Side-chain replacements in a minibinder against a cupin protein

The target is a cupin type-2 domain-containing protein from Cyanobacteriota.

Target sequence: MAIMTPENTAIHWQEVIEYVPTGIKSKTLIEDGNCRYTLMSLSLGKAIAEHTNPRNATVNVIEGQGVFNLAGKEIGMEAGVFIFVPANTPHAIQSSTEFTFLLTLLEQKENTK

Starting binder sequence: SLADEVMELLRKRFPGKESFSVGEFPELRRLFKEAEEKLKARGLARLGRKINAYVNNLLDTYEESGIEDVAPSELSDIVSDLVALD

Computed backbone of the complex, before any changes:
């Protein structure tokens, strides 16, 4: 269930960021038919192993430190880093600290073939 | 270690498996339910419940956020942390 509504249109990141003792916490902020905006919080030293997604995505780093691997290219993650992840492109994430990013899944455009 | 014993259940059930797709998550949930019952029988019911809950939360997160597979290392990291914290 999405957190943001017509009655709740602004948030401060620090009021919604939440970490678990070990693992990953997700919070869906907005779900708009074709697009989804999800806050992803990794506890210290966690990884999302290399995978692909059929949708174009963006990663907007909000706080903490990590490393993003995109098709073999290593990208340092810290607040202010914005990454475009093309559909079907292998990528992986490793947290170095508690680490939060905004994940957007964009409209699926002919990615079903 | 106790974490190694838990993960050995996975390795024995799925030898050589390096990745589990979302369609295979039900089998993972069943395996960690079995791990919980084995730990309960050894007097470690609280730890068993935590391991099962945290693993299921990770799988739920992946299904919800569109991450389509999980590696055994991602699971072992969680299990190891919970054992160390117990």
């Amino acid at each position: 269930m999405a957190i943001m509504t017509p009655e709740n249109t602004a948030i401060h990141w620090q009021e919604v960021i939440e970490y678990v003792p070990t693992g990953i916490k997700s919070k869906t902020l907005i779900e708009d038919g074709n697009c989804r905006y999800t806050l992803m919080s990794l506890s210290l030293g966690k990884a999302i192993a290399e995978h692909t997604n059929p949708r174009n995505a963006t990663v907007n780093v909000i706080e903490g430190q990590g490393v993003f691997n995109l098709a073999g290219k290593e990208i340092g993650m810290e607040a202010g880093v914005f990454i475009f992840v093309p559909a079907n492109t292998p990528h992986a994430i490793q947290s170095s600290t508690e680490f939060t990013f905004l994940l957007t899944l964009l409209e699926q455009k002919e990615n079903t073939k | 270690s106790l974490a190694d014993e838990v993960m050995e259940l996975l390795r024995k059930r799925f030898p050589g498996k390096e990745s589990f797709s979302v369609g295979e998550f039900p089998e993972l949930r069943r395996l960690f339910k079995e791990a919980e019952e084995k730990l309960k029988a050894r007097g470690l019911a609280r730890l068993g419940r935590k391991i099962n809950a945290y693993v299921n939360n990770l799988l739920d997160t992946y299904e919800e956020s569109g991450i389509e597979d999980v590696a055994p290392s991602e699971l072992s990291d969680i299990v190891s942390d919970l054992v160390a914290l117990d």

All structures and effects on binding described here are computed rather than measured.

1. The starting binder is the first parent. D69V replaces a loop aspartate that grazes target Glu50 and His51, and L82V shortens a helix 4 leucine resting on target Thr22. Carrying both, the binder is predicted to attach more firmly. Val69 packs against target His51, while Val82 and binder Ile78 loosen their contacts. The gain may come from removing a negative charge near Glu50, although neither replacement is tested alone. This mutant becomes the parent.

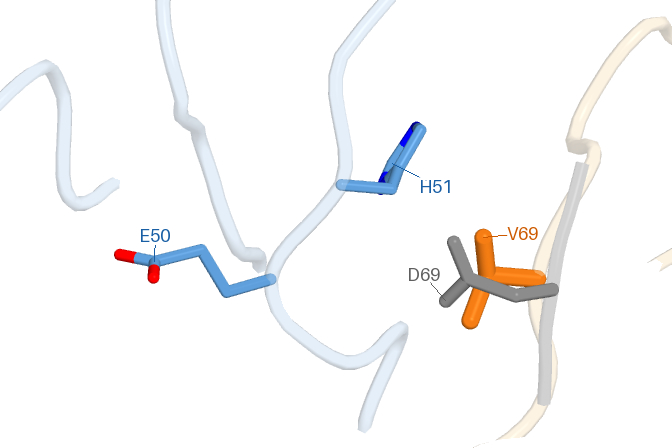
D69V beside target Glu50 and His51, with the old side chain gray, the new one orange and target residues blue. Only one of the repeated predictions is pictured each time, with dashes for its possible hydrogen bonds; a bond that most other predictions lack is treated as absent in the text.

2. D77E and D81A alter helix 4, where Asp77 brushes target Lys46, and Asp81 forms a salt bridge with that lysine while packing against and hydrogen-bonding to target Thr22. Where both are made, predicted affinity falls steeply. The mutant has no reliable modelled placement, plausibly because alanine can supply neither polar interaction of Asp81. The parent is kept.

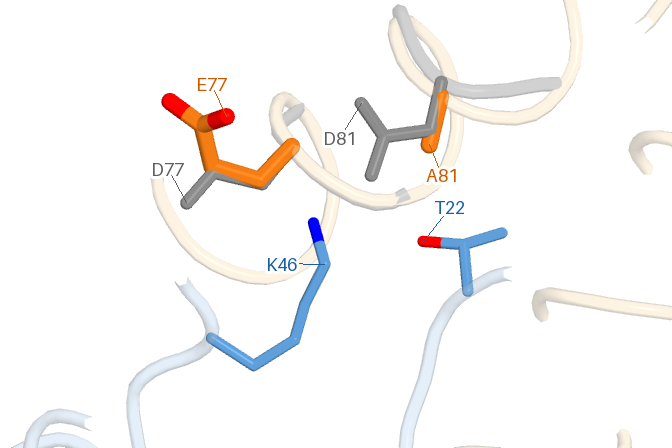
D81A and D77E, laid onto the parent's pose, with target Thr22 and Lys46.

3. D77A and I78M replace helix 4 residues that lightly touch target Lys46, with Ile78 also skimming target Thr22 and Gly23. Should both be made, recognition is expected to deteriorate sharply. Ala77 holds no lasting contact, and Met78 leans on Thr22. Binder Thr61 loses its hydrogen bond to the target Ile24 backbone, while binder Glu64 gains one to target Ser26. These mixed changes do not explain so large a loss.

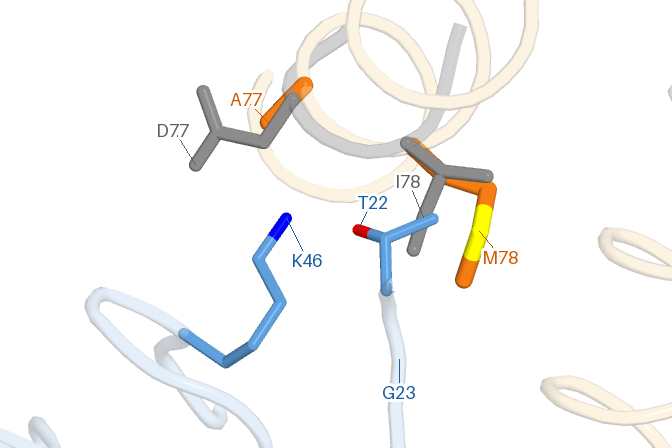
I78M and D77A with target Thr22, Gly23 and Lys46.

4. T61F and D81Y introduce aromatic rings. Thr61, in helix 3, packs against target Ile24 and hydrogen-bonds to its backbone, while Asp81 holds target Thr22 and Lys46. The predicted verdict on binding is much worse. No dependable bound arrangement emerges. Crowding by either ring, or loss of the salt bridge, could be responsible.

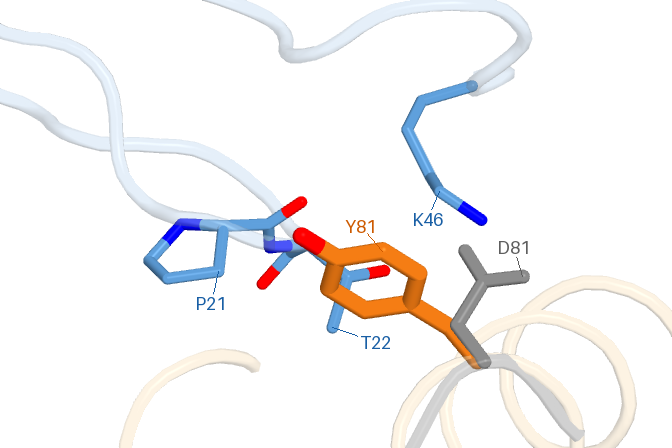
D81Y, superimposed on the parent's pose, with target Pro21, Thr22 and Lys46.

5. E64D shortens a helix 3 glutamate linked to target Arg36 by a backbone hydrogen bond, and D81Y again replaces the partner of target Thr22 and Lys46. Carrying this pair, the binder is expected to attach far less firmly. Its position on the target is uncertain. Suspicion falls on the recurring loss of Asp81, though E64D may contribute.

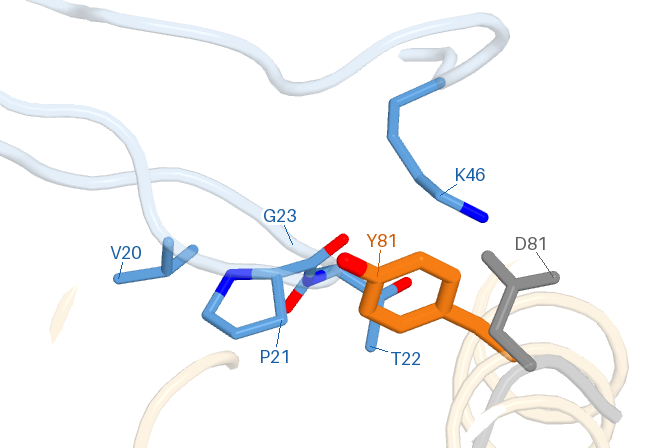
D81Y, laid onto the parent's pose, with target Val20 through Gly23 and Lys46.

6. L85P replaces a helix 4 leucine that only just reaches target Pro21 and Thr22. Where it is made, computed affinity drops sharply. Pro85 makes no consistent contact, although binder Glu64 gains a hydrogen bond to target Ser26. Little direct contact is lost, so the cause may be structural: proline lacks an amide hydrogen and could disturb the end of the helix that carries Asp81.

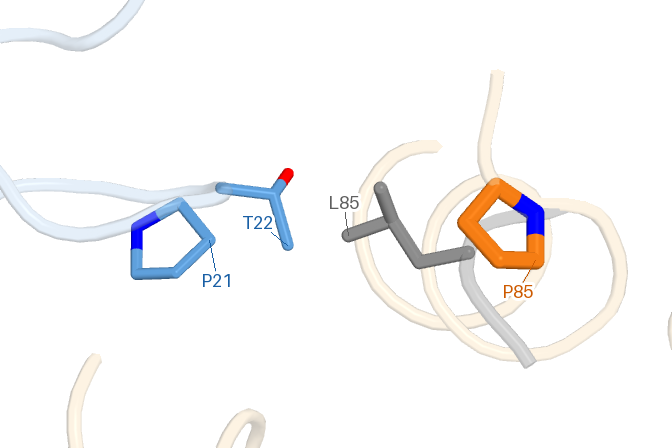
L85P beside target Pro21 and Thr22.

7. T61Y replaces the threonine bound to target Ile24, and I78E puts a charge where isoleucine grazes target Thr22, Gly23 and Lys46. Should both be made, recognition is predicted to deteriorate greatly. The mutant cannot be placed with confidence. Tyrosine may be too large for its site, or glutamate may be poorly tolerated in place of a hydrophobic side chain.

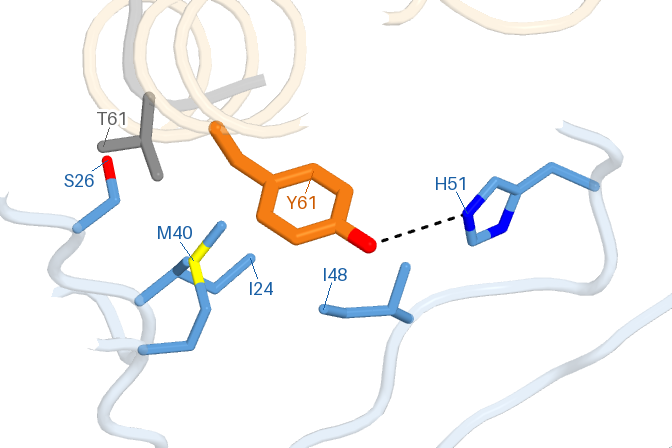
T61Y with target Ile24, Ser26, Met40, Ile48 and His51.

8. T61H alone exchanges the same threonine, with its packing and hydrogen bond at target Ile24, for histidine. The computed verdict is that binding worsens greatly. Again no convincing complex forms. With phenylalanine, tyrosine and now histidine all appearing in poor mutants, the likely inference is that a ring does not fit against this target strand.

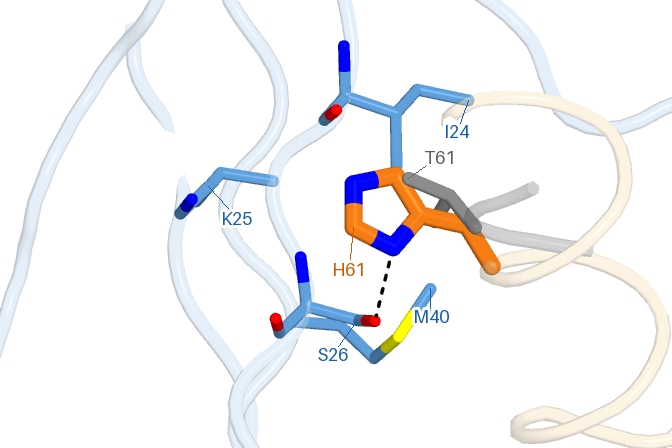
T61H with target Ile24, Lys25, Ser26 and Met40.

9. S65N lengthens a helix 3 serine that lies against target Met40. Carrying it, the binder is predicted to attach more firmly. Asn65 retains that contact and hydrogen-bonds to target Ser26 and Thr38, probably because its amide reaches strand hydroxyls that serine cannot. Binder Ile78 now rests on target Thr22, while binder Thr61 loses its bond to the target backbone, which thus appears dispensable. This mutant becomes the parent.

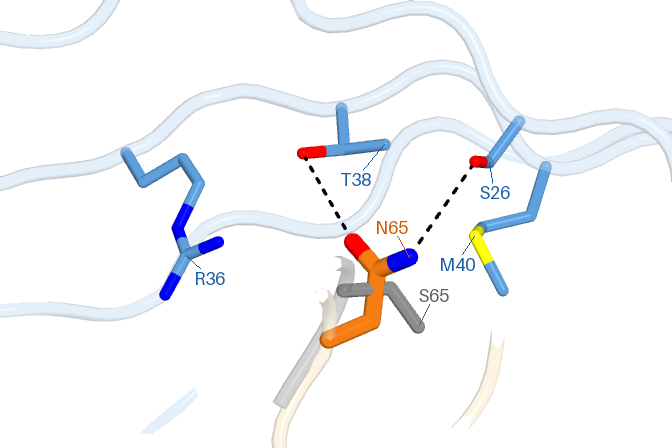
S65N with target Ser26, Arg36, Thr38 and Met40.

10. Y54R replaces a helix 3 tyrosine packed against target Pro21 and Thr22. Where it is made, modelled affinity falls a long way. Arg54 hydrogen-bonds to the Thr22 backbone, and binder Asn65 gains packing against target Thr38 and Leu103. However, binder Leu58 and Glu74 lose their packing against target Ile24 and Ala49, respectively. A flexible, charged side chain seems a poor substitute for a flat ring against this proline-containing loop.

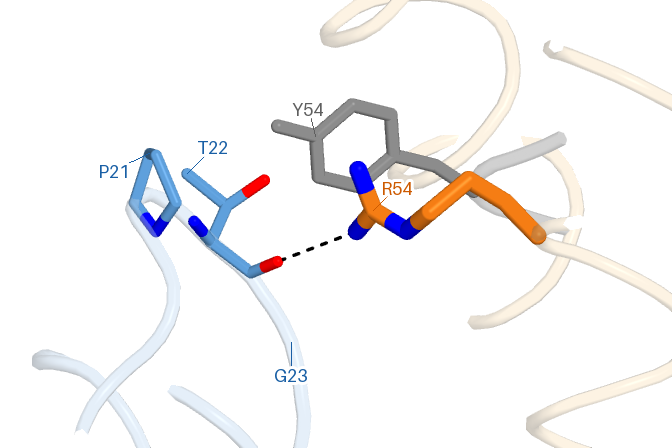
Y54R beside target Pro21, Thr22 and Gly23.

11. E68N replaces a loop glutamate in glancing contact with target His51. Should it be made, recognition is expected to improve. Asn68 hydrogen-bonds to the backbone of target Thr52, and binder Asn65 adds packing against target Thr38. The shorter, neutral amide probably suits a close approach to the main chain, since it can both donate and accept hydrogen bonds. The replacement is carried forward.

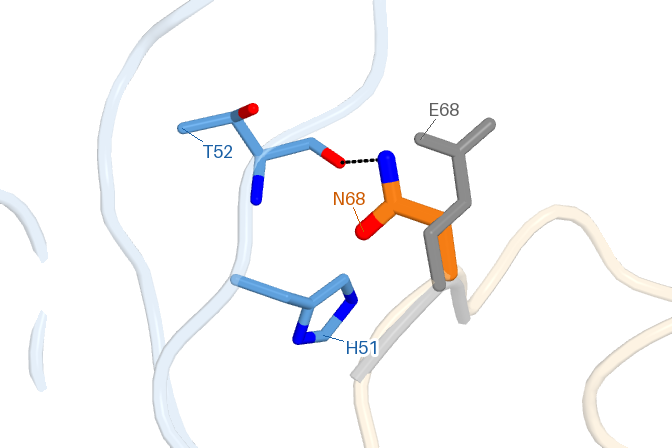
E68N beside target His51 and Thr52.

12. E74D shortens a helix 4 glutamate that lies against target Ile48 and Ala49 and hydrogen-bonds to the Ala49 backbone. The verdict on predicted binding is that it worsens. Asp74 merely skims this loop, and binder Tyr62 loses its packing against target Ile24 and Ile48. Because the charge is unchanged, reach is probably what matters. The parent keeps Glu74.

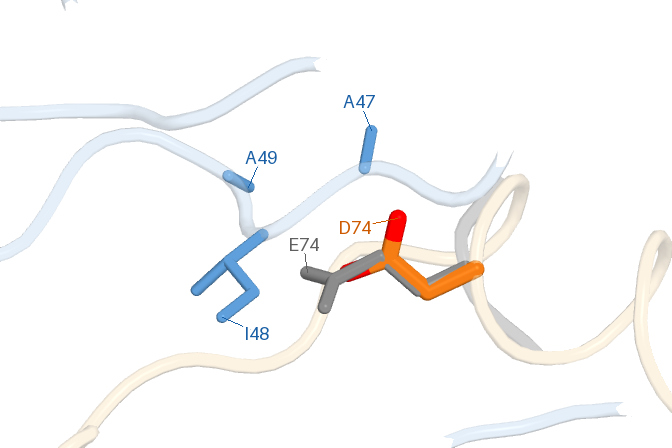
E74D with target Ala47, Ile48 and Ala49.

13. Y54A removes the ring that covers target Pro21 and Thr22, and N68I replaces the amide bonded to target Thr52. Carrying both, the binder is predicted to attach much less firmly. Ala54 scarcely reaches Thr22, and Ile68 touches Thr52 without a hydrogen bond. Binder Val82 and Leu85 gain packing at the Pro21 loop, but helix 3 loses contacts with target Ile24 and Met40. Both the missing ring and the missing amide may contribute.

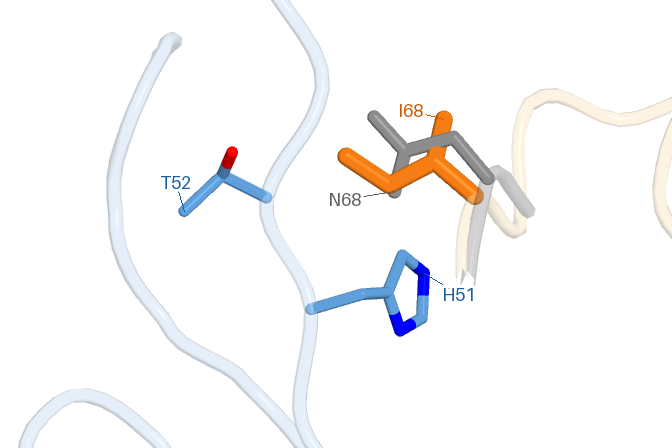
N68I beside target His51 and Thr52.

14. T61V exchanges a hydroxyl for a methyl group in the residue packed against target Ile24, and D77S replaces the aspartate that brushes target Lys46. Where both are made, predicted affinity climbs. Val61 contacts target Ile24 and Ser26, and Ser77 hydrogen-bonds to Lys46. Valine plausibly fits because it keeps threonine's compact, branched shape, but either replacement could account for the gain. Both pass into the parent.

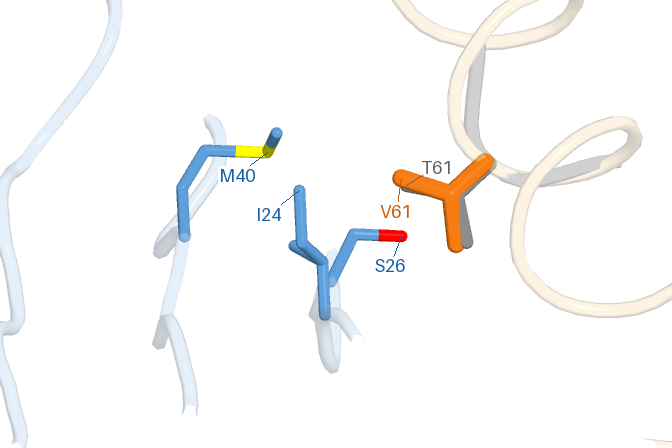
T61V with target Ile24, Ser26 and Met40.

15. D81N neutralizes the aspartate that engages target Thr22 and Lys46, and L85F enlarges a leucine at the edge of target Pro21. Should both be made, modelled recognition deteriorates severely. Asn81 keeps the hydrogen bond and packing at Thr22 but loses the salt bridge, while Phe85 lies against Pro21 and Thr22. This suggests that the charge at position 81 matters, although harm from the phenylalanine cannot be excluded.

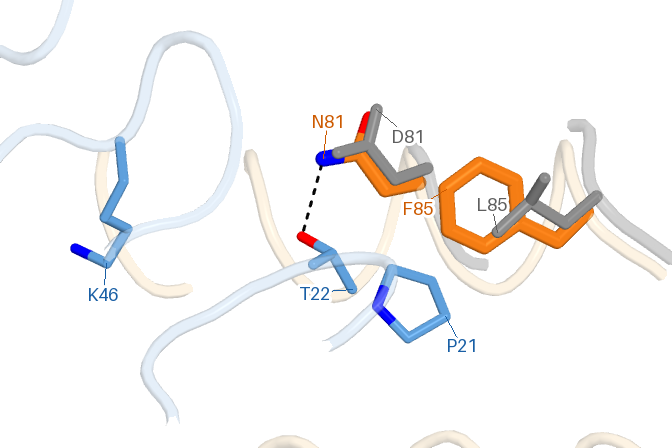
D81N and L85F with target Pro21, Thr22 and Lys46.

16. N65L replaces the asparagine that hydrogen-bonds to target Thr38 and touches target Met40, and I67S replaces a loop isoleucine packed against target Ile48 and His51. The computed verdict on binding is far worse. No trustworthy placement is found. Leucine cannot form the amide's hydrogen bond, and serine offers little nonpolar surface, so either could explain the loss. The parent is kept.

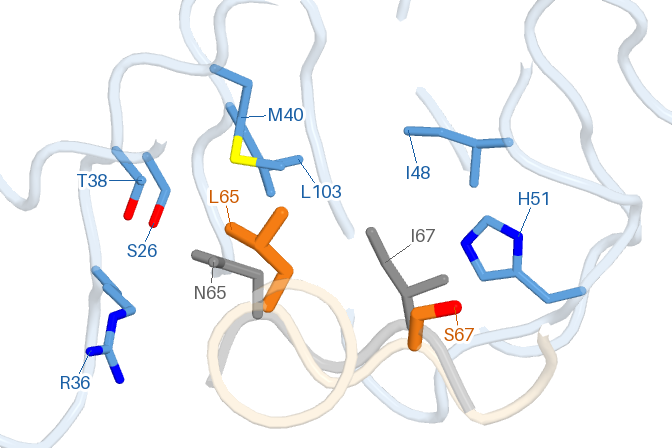
N65L and I67S, laid onto the parent's pose, with target residues including Thr38, Met40, Ile48 and His51.

The best design of the series is mutant 14, which carries T61V, S65N, E68N, D69V, D77S and L82V. It is predicted to bind far better than the starting binder, and its interface is modelled with confidence.

Final binder sequence: SLADEVMELLRKRFPGKESFSVGEFPELRRLFKEAEEKLKARGLARLGRKINAYVNNLLDVYEENGINVVAPSELSSIVSDVVALD

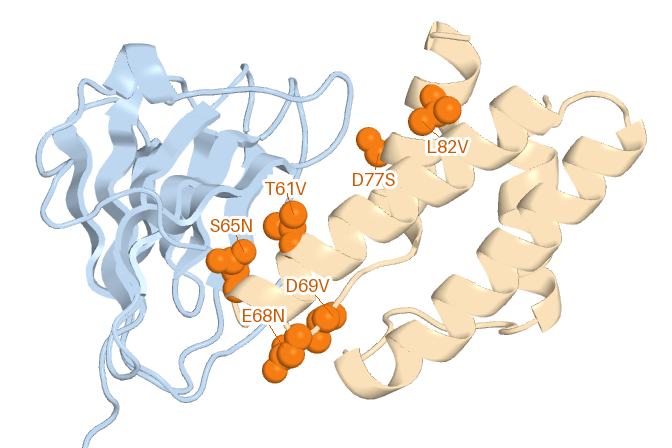
The final complex, with the target pale blue, the binder pale orange and side chains that differ from the start as orange spheres.

Against this target, the predictions favor a helix 3 that combines nonpolar packing with well-placed polar groups. Binder Tyr54 lays an aromatic ring on target Pro21 and Thr22, while binder Leu58, Tyr62 and a compact residue such as Val61 gather around target Ile24. An amide at binder position 65 reaches target Thr38. In the following binder loop, the favored pattern is hydrophobic Ile67 and Val69 against target His51, with Asn68 bonded to the target Thr52 backbone.

In helix 4, the predictions favor a glutamate at position 74, long enough to reach target Ala49, and an aspartate at 81 to engage target Thr22 and Lys46, with Ser77 as a further partner for the lysine. The support for Val61, Ile67, Val69, Ser77 and Asp81 comes from paired replacements and is less certain. The predictions weigh against putting a ring at binder position 61 or proline at 85, removing the ring at 54, shortening Glu74 and, probably, giving up the negative charge at 81.